Designing a minibinder against a bacterial response regulatory domain

A phenylalanine on a loop, next to helices bearing leucines and acidic side chains, is the most distinctive residue of this site. The target is a bacterial response regulatory domain-containing protein, and the binder is a helical miniprotein of 86 residues.

Target sequence: MTKLPKLLIIDDDAHLRESLAEVLELDGFECHQAGAAKEGIFAAQKIEPEVVIMDIQLPDSSGFQICQELRKRSKTMILIMMTGRFLSSEEKKQGFELGADEYITKPFDLAELSARIKQLLSRNASHG

Starting binder: SEEERRRVRERLLRFVERLRELLRRNPSTEELMEFLREMGREFQEGTRILGEEDREFIKYIRRERLRGWRKIPDPQERRELFPYFQ

The two are predicted to dock like this:
């Protein structure tokens, strides 16, 4: 019995978020959604997803703050930050120091994202 | 400039009108996909000019494009078009 990995998407653009969830479900993920930072933290606590994809810009907080909060709760949760702009080396360093595993820039290649997520999950599953 | 942003908004709205008209005619999947690619390229070019003050307009245009995207019956074809909607 294989359970699909749980993936949480945190993005305030509902139409993009819903479309991304649909296409990721085709790639074998159980997708959950949140439209704001507070909702996302609540969802992560309840669902305990293996993967979180979060927008850096959210209406109620920055994605960096969410990343830090989620990393405090889980060393194995895969934290992917999503942005609409290129980040400086300093900004990327900040996110990695707060616990992010990956950055993606819109527009991103969906096949590459899915493959990268599966690779990271495989790495974590070495003891599970 | 404000004039450039106004011209971009008008052009994108004309694409929305064209999409709605196309959908009313019950287009072939191939015809719809080609239109959505064209519209997506124009959207991506236009958002380089639009700014934060146009955020809600950008979301409106994305919503309208995704209505067309959802009319494509094959999920794998929808997946292939997804990059044009970001």
């Amino acid at each position: 019995m294989t359970k699909l990995p749980k993936l949480l998407i945190i993005d305030d653009d509902a139409h993009l978020r819903e479309s991304l969830a649909e296409v990721l479900e085709l790639d074998g993920f159980e997708c959950h959604q949140a439209g704001a930072a507070k909702e996302g933290i609540f969802a992560a606590q309840k669902i305990e997803p293996e993967v979180v994809i979060m927008d850096i810009q959210l209406p109620d907080s920055s994605g960096f703050q969410i990343c830090q909060e989620l990393r405090k709760r889980s060393k194995t949760m895969i934290l992917i930050m999503m942005t609409g702009r290129f980040l400086s080396s300093e900004e990327k360093k900040q996110g990695f120091e707060l616990g992010a595993d990956e950055y993606i820039t819109k527009p991103f290649d969906l096949a590459e994202l899915s493959a990268r997520i599966k690779q990271l999950l495989s790495r974590n599953a070495s003891h599970g | 400039s404000e004039e450039e942003r106004r011209r971009v908004r008008e052009r994108l709205l004309r694409f929305v009108e064209r999409l709605r008209e196309l959908l009313r005619r019950n287009p072939s999947t191939e015809e719809l996909m080609e239109f959505l690619r064209e519209m997506g390229r124009e959207f991506q070019e236009g958002t380089r000019i639009l700014g934060e003050e146009d955020r809600e307009f950008i979301k409106y245009i994305r919503r309208e494009r995704l209505r067309g995207w959802r009319k494509i019956p094959d999920p794998q074809e929808r997946r292939e078009l997804f990059p044009y909607f970001q």

All structures and outcomes here are computed predictions, and none has been checked by experiment. Each round alters the parent, meaning the best design so far, and is judged against it.

Round 1 makes the change R79→M in the binder's helix 4. The starting design has no reliable placement on the target, so its residues have no assignable contacts. Predicted binding is reduced. The methionine variant is not reliably placed either, which leaves the loss unexplained.

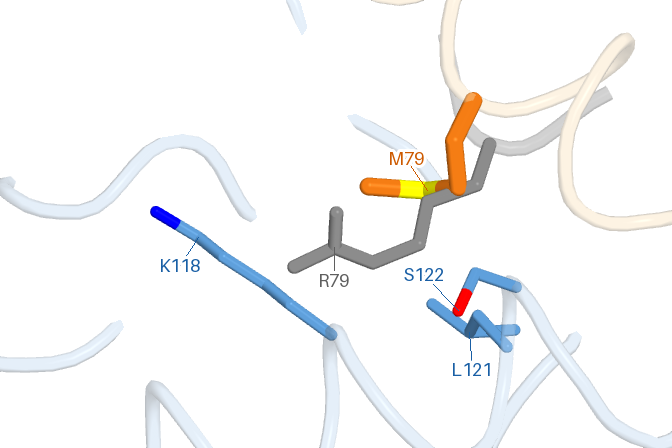
R79→M near target K118, L121 and S122, with the old binder laid onto the new pose, the old side chain gray, the new one orange and target residues blue. Only one of the repeated predictions is pictured each time, with dashes for its possible hydrogen bonds; only those that persist from model to model count as bonds in the text.

Round 2, W69→N, trades a large aromatic ring in helix 3 for a small amide. The variant is inferior by the score, and its position is too uncertain to say why.

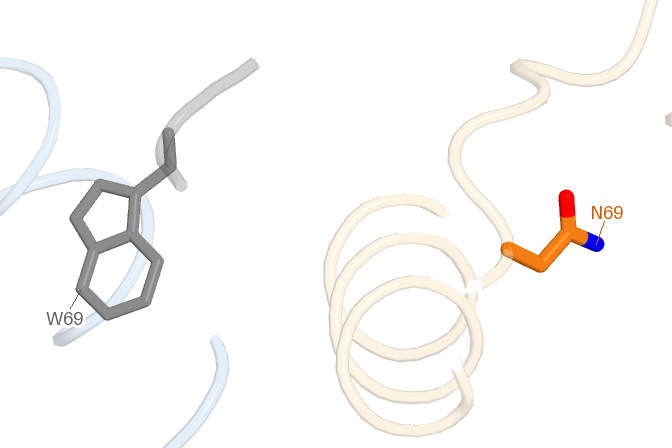
W69→N, with the old binder laid onto the new pose and no target residue near enough to draw.

Round 3 tries R79→H, a shorter and mostly neutral side chain. This is predicted to impair binding, again without a dependable pose.

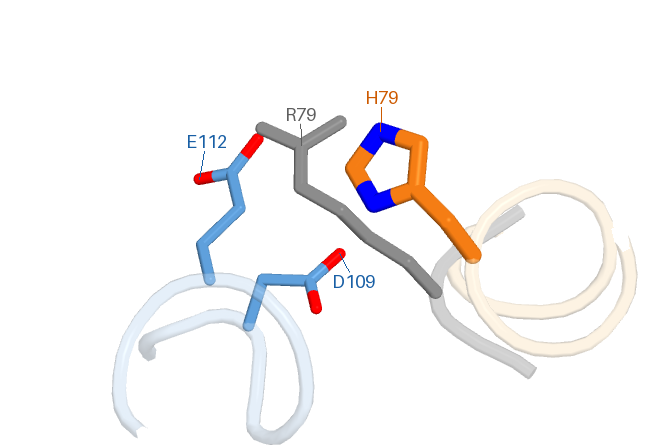
R79→H near target D109 and E112, overlaid in the new pose.

In round 4, R70→L replaces a charge in helix 3 with a hydrocarbon. The result is expected to be a weaker binder, with no trustworthy contacts to interpret.

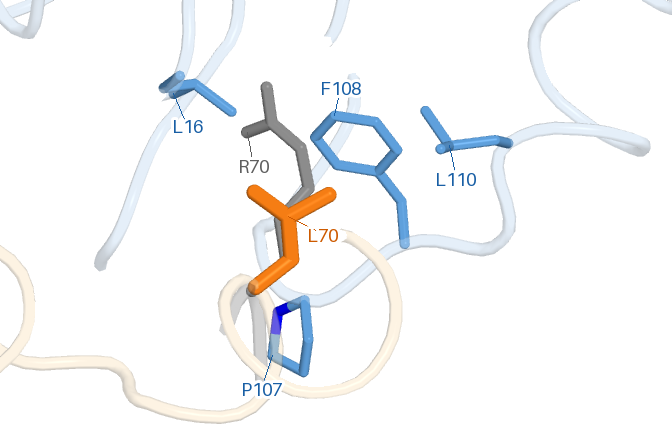
R70→L near target L16, P107, F108 and L110, overlaid in the new pose.

Round 5 introduces a phenol ring with R79→Y. Predicted binding is reduced, and the docking stays unresolved.

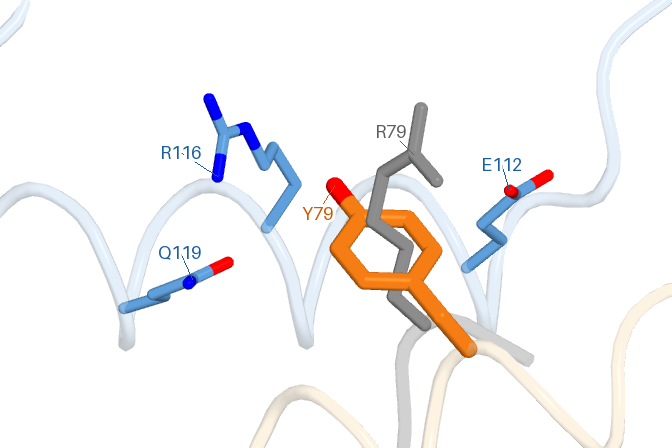
R79→Y near target E112, R116 and Q119, overlaid in the new pose.

Round 6 makes the same position small and polar with R79→N. This design is inferior by the score and has no settled orientation either.

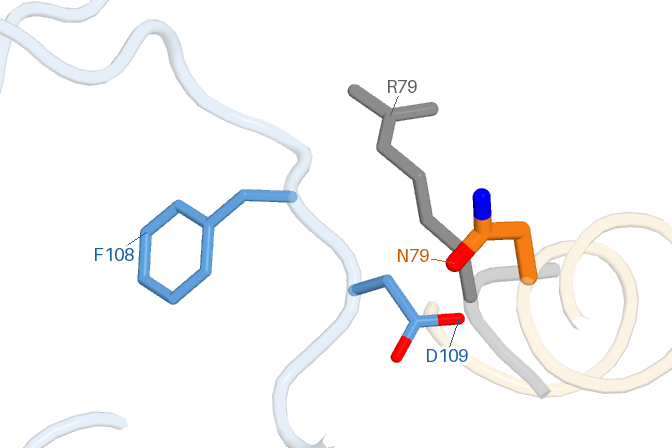
R79→N near target F108 and D109, overlaid in the new pose.

Round 7, R63→V, puts a branched side chain into helix 3. The change is predicted to impair binding. Valine generally suits a helix less well than arginine, but without a firm pose that explanation is a guess.

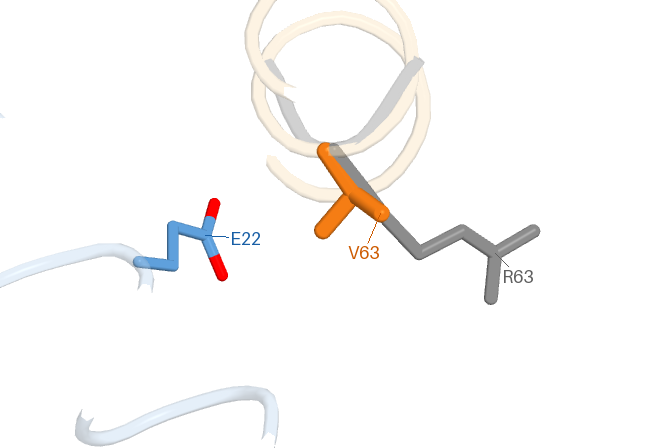
R63→V near target E22, overlaid in the new pose.

Round 8 swaps one positive side chain for another in helix 3, R55→K. Predicted binding is essentially unchanged, and the placement remains doubtful.

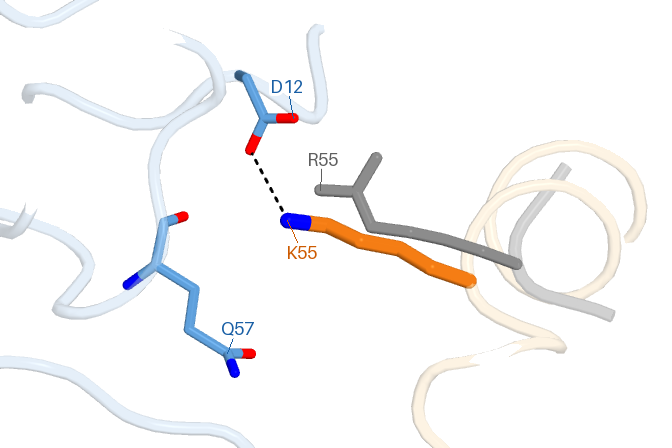
R55→K beside target D12 and Q57.

Round 9 removes that charge with R55→N. The variant is about level with the parent, so this poorly placed design seems indifferent to the charge. The starting sequence is still the parent.

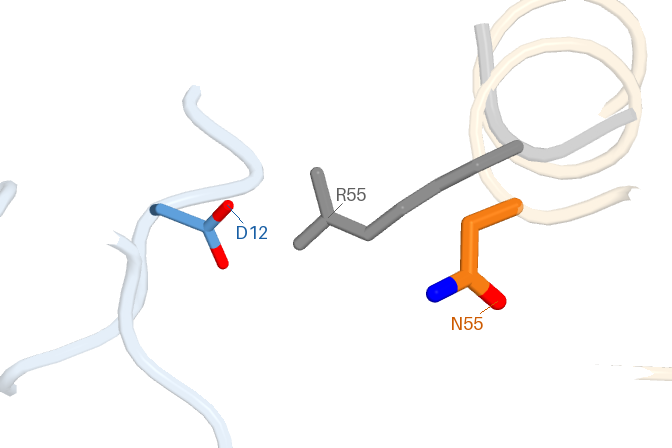
R55→N beside target D12.

Round 10 makes Q86→T at the binder's C-terminus, where the glutamine has no assignable partner. The modelled interface improves, and this design becomes the parent. The binder now has a well-defined position, with T86 resting against target P107 and F108, the loop phenylalanine, and hydrogen bonding to the F108 backbone. Threonine holds a methyl and a hydroxyl close to its main chain, which probably suits a loop offering both nonpolar rings and exposed backbone.

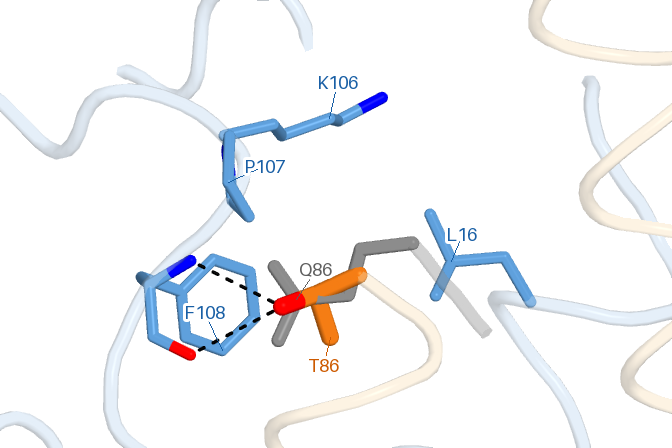
Q86→T among target L16, K106, P107 and F108.

Round 11 combines R79→L and F82→L in helix 4. In the parent, R79 lies along target V23, L26 and L110 and forms a salt bridge with D27, while F82 nestles among target L16, S19, L20, V23, F108 and L110. Predicted binding is greatly reduced, and the defined pose is lost. Leucine can neither pair with an aspartate nor fill the space of a phenyl ring, so either change could be responsible, or both.

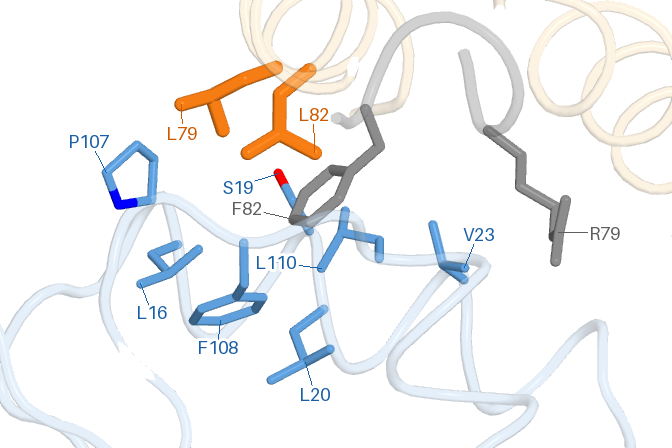
R79→L and F82→L with target L16, S19, L20, V23, F108 and L110.

Round 12 tests P83→N in helix 4, where the proline only grazes target F108 and L110. Predicted binding is improved, and the change is kept. N83 lies against target D109 and hydrogen bonds both to it and to the backbone of L110. Elsewhere, binder W69 gains contact with target E22. The amide can donate and accept hydrogen bonds, which likely explains the gain, though removing a proline may also ease the helix.

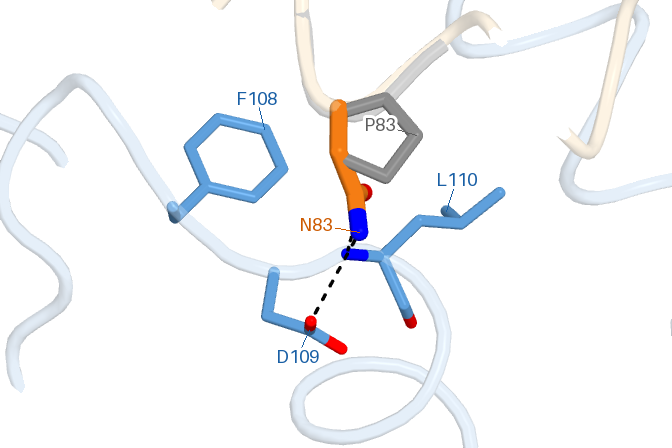
P83→N beside target F108, D109 and L110.

Round 13, N83→R, replaces that partner of target D109 and L110 with a long, positive side chain. The modelled interface deteriorates. R83 merely brushes target F108, the asparagine's hydrogen bonds are gone, and binder F82 loses contact with target L16. Even beside an aspartate, a short polar group with suitable geometry appears to matter more than opposite charge.

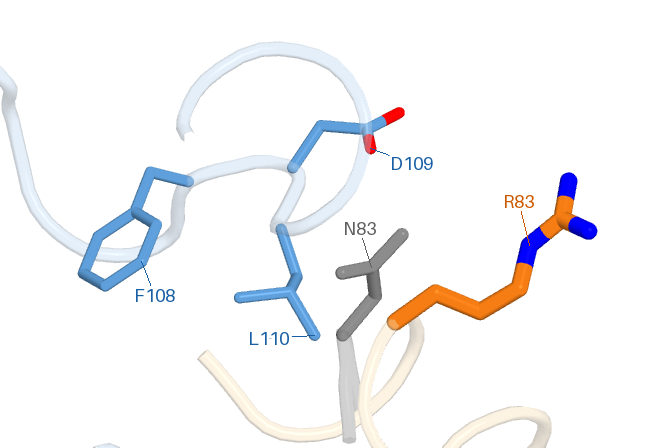
N83→R beside target F108, D109 and L110.

Round 14 makes L66→F in helix 3, where the leucine sits against target H15 and S19. The variant is expected to be a stronger binder and takes over as parent. F66 keeps those neighbours and also reaches target L16, while binder R55 gains a hydrogen bond to target Q57. The broader ring plausibly covers more of the target helix.

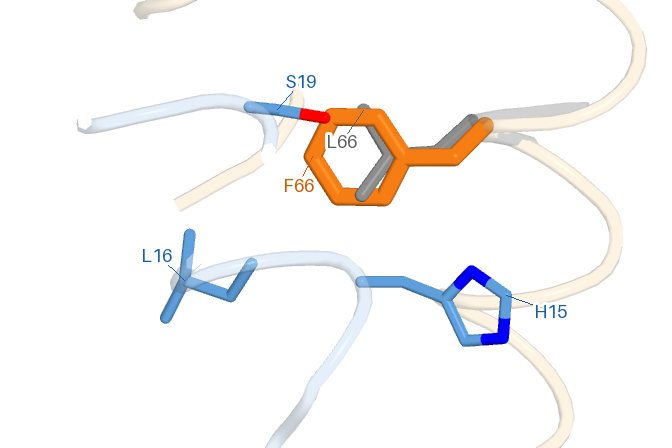
L66→F against target H15, L16 and S19.

Round 15 reverses a charge with E52→R, at a loop residue that touches and hydrogen bonds to target Q57. Predicted binding is about the same, and the parent stays. R52 gives up Q57 and comes near the positive target R85. The contacts do not explain why this costs so little, although a loop may have room to adjust.

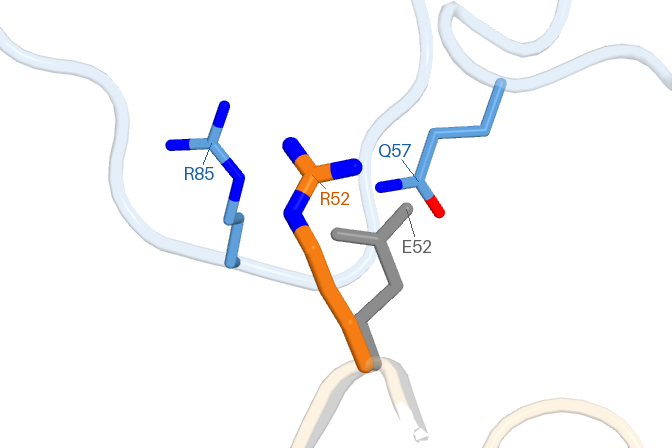
E52→R near target Q57 and R85.

Round 16 tries W69→H, at a tryptophan that spans target S19, E22 and V23. The modelled interface deteriorates sharply. H69 scarcely reaches S19, and binder R70 loses its salt bridge to target E22. The smaller, more polar ring presumably cannot cover this stretch of helix as the indole does.

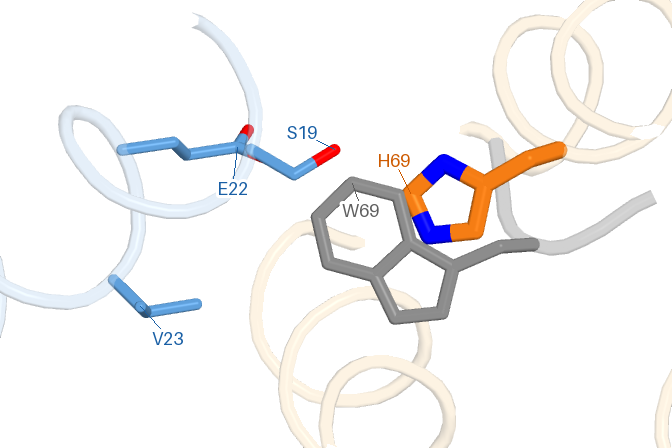
W69→H against target S19, E22 and V23.

Round 17, R79→D, changes the arginine that crosses target V23, L26 and L110 to pair with D27. The design is far inferior by the score and can no longer be placed reliably. Aspartate is probably too short to cover the nonpolar patch and would bring a negative charge toward D27. Every replacement tried here lacks arginine's combination of reach and positive charge, which may be why none matches it.

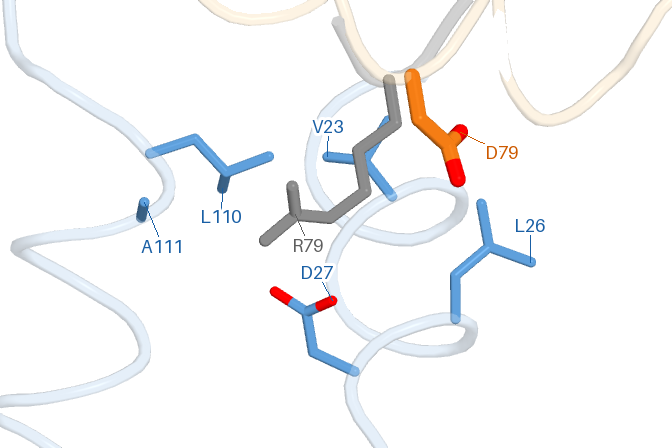
R79→D laid onto the earlier design's pose, with target V23, L26, D27, L110 and A111.

Round 18 pairs V8→I in helix 1 with R78→K in helix 4. V8 has no consistent contact with the target, and R78 forms a salt bridge with target E22. Together the changes are predicted to improve binding, and both pass into the parent. I8 also lacks a consistent contact, and K78 keeps the bridge. Binder R65 gains a hydrogen bond to target S19, while binder Q44 leaves target P107, binder R70 loses its bridge to E22, and binder N83 packs less closely against D109. These mixed shifts do not clearly explain the gain, and neither change can be credited alone.

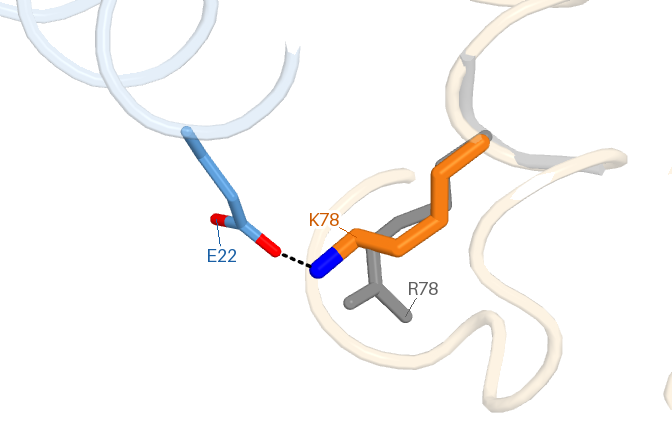
R78→K beside target E22.

Round 19 combines R63→T and R65→N in helix 3, where R63 leans on target H15 and R65 hydrogen bonds to target S19. Predicted binding is greatly reduced, so the parent is retained. T63 still touches H15, but N65 has no lasting contact. Binder F66 and N83 regain packing against target L16 and D109 respectively, and binder E56 is no longer close to the like-charged target D12, yet these shifts do not compensate. The lost hydrogen bond may matter, as may two residues less suited to a helix, but the effects cannot be separated.

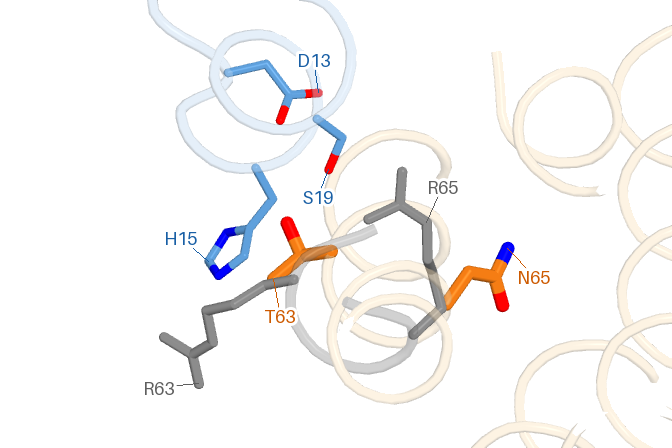
R63→T and R65→N near target D13, H15 and S19.

The best design overall comes from round 18 and carries V8→I, L66→F, R78→K, P83→N and Q86→T. It is far superior to the start by the score, and its interface is predicted with confidence.

Final binder: SEEERRRIRERLLRFVERLRELLRRNPSTEELMEFLREMGREFQEGTRILGEEDREFIKYIRRERFRGWRKIPDPQEKRELFNYFT

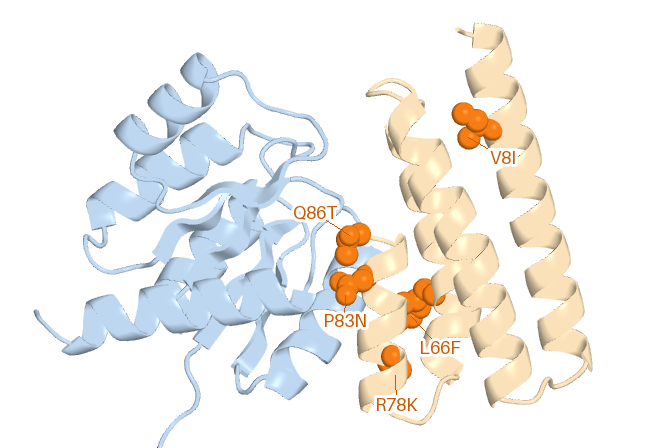
The final complex, with the target pale blue, the binder pale orange and side chains that differ from the start as orange spheres.

For this target, the predictions favor a binder that covers the nonpolar centre with large side chains from helices 3 and 4. Binder F82 sits among target L16, L20, V23, F108 and L110, though it is never changed alone. Along the target helix from H15 to V23, phenylalanine is preferred to leucine at binder position 66, and tryptophan strongly to histidine at 69. Position 79 calls for arginine, long enough to cross the hydrophobic surface and pair with target D27. Against the target's P107 to L110 segment, the preference is for compact polar residues that hydrogen bond to backbone, asparagine at 83 and threonine at 86.

Around that centre, the modelled binder meets acidic residues with positive ones, setting R55 and K59 against target D12, R62 against D13 and K78 against E22, although their individual worth is not established. Position 52 appears to tolerate a charge reversal. The predictions argue against a small ring at 69, an acid at 79, arginine or proline at 83, leucines at both 79 and 82, and shortening R63 and R65 together.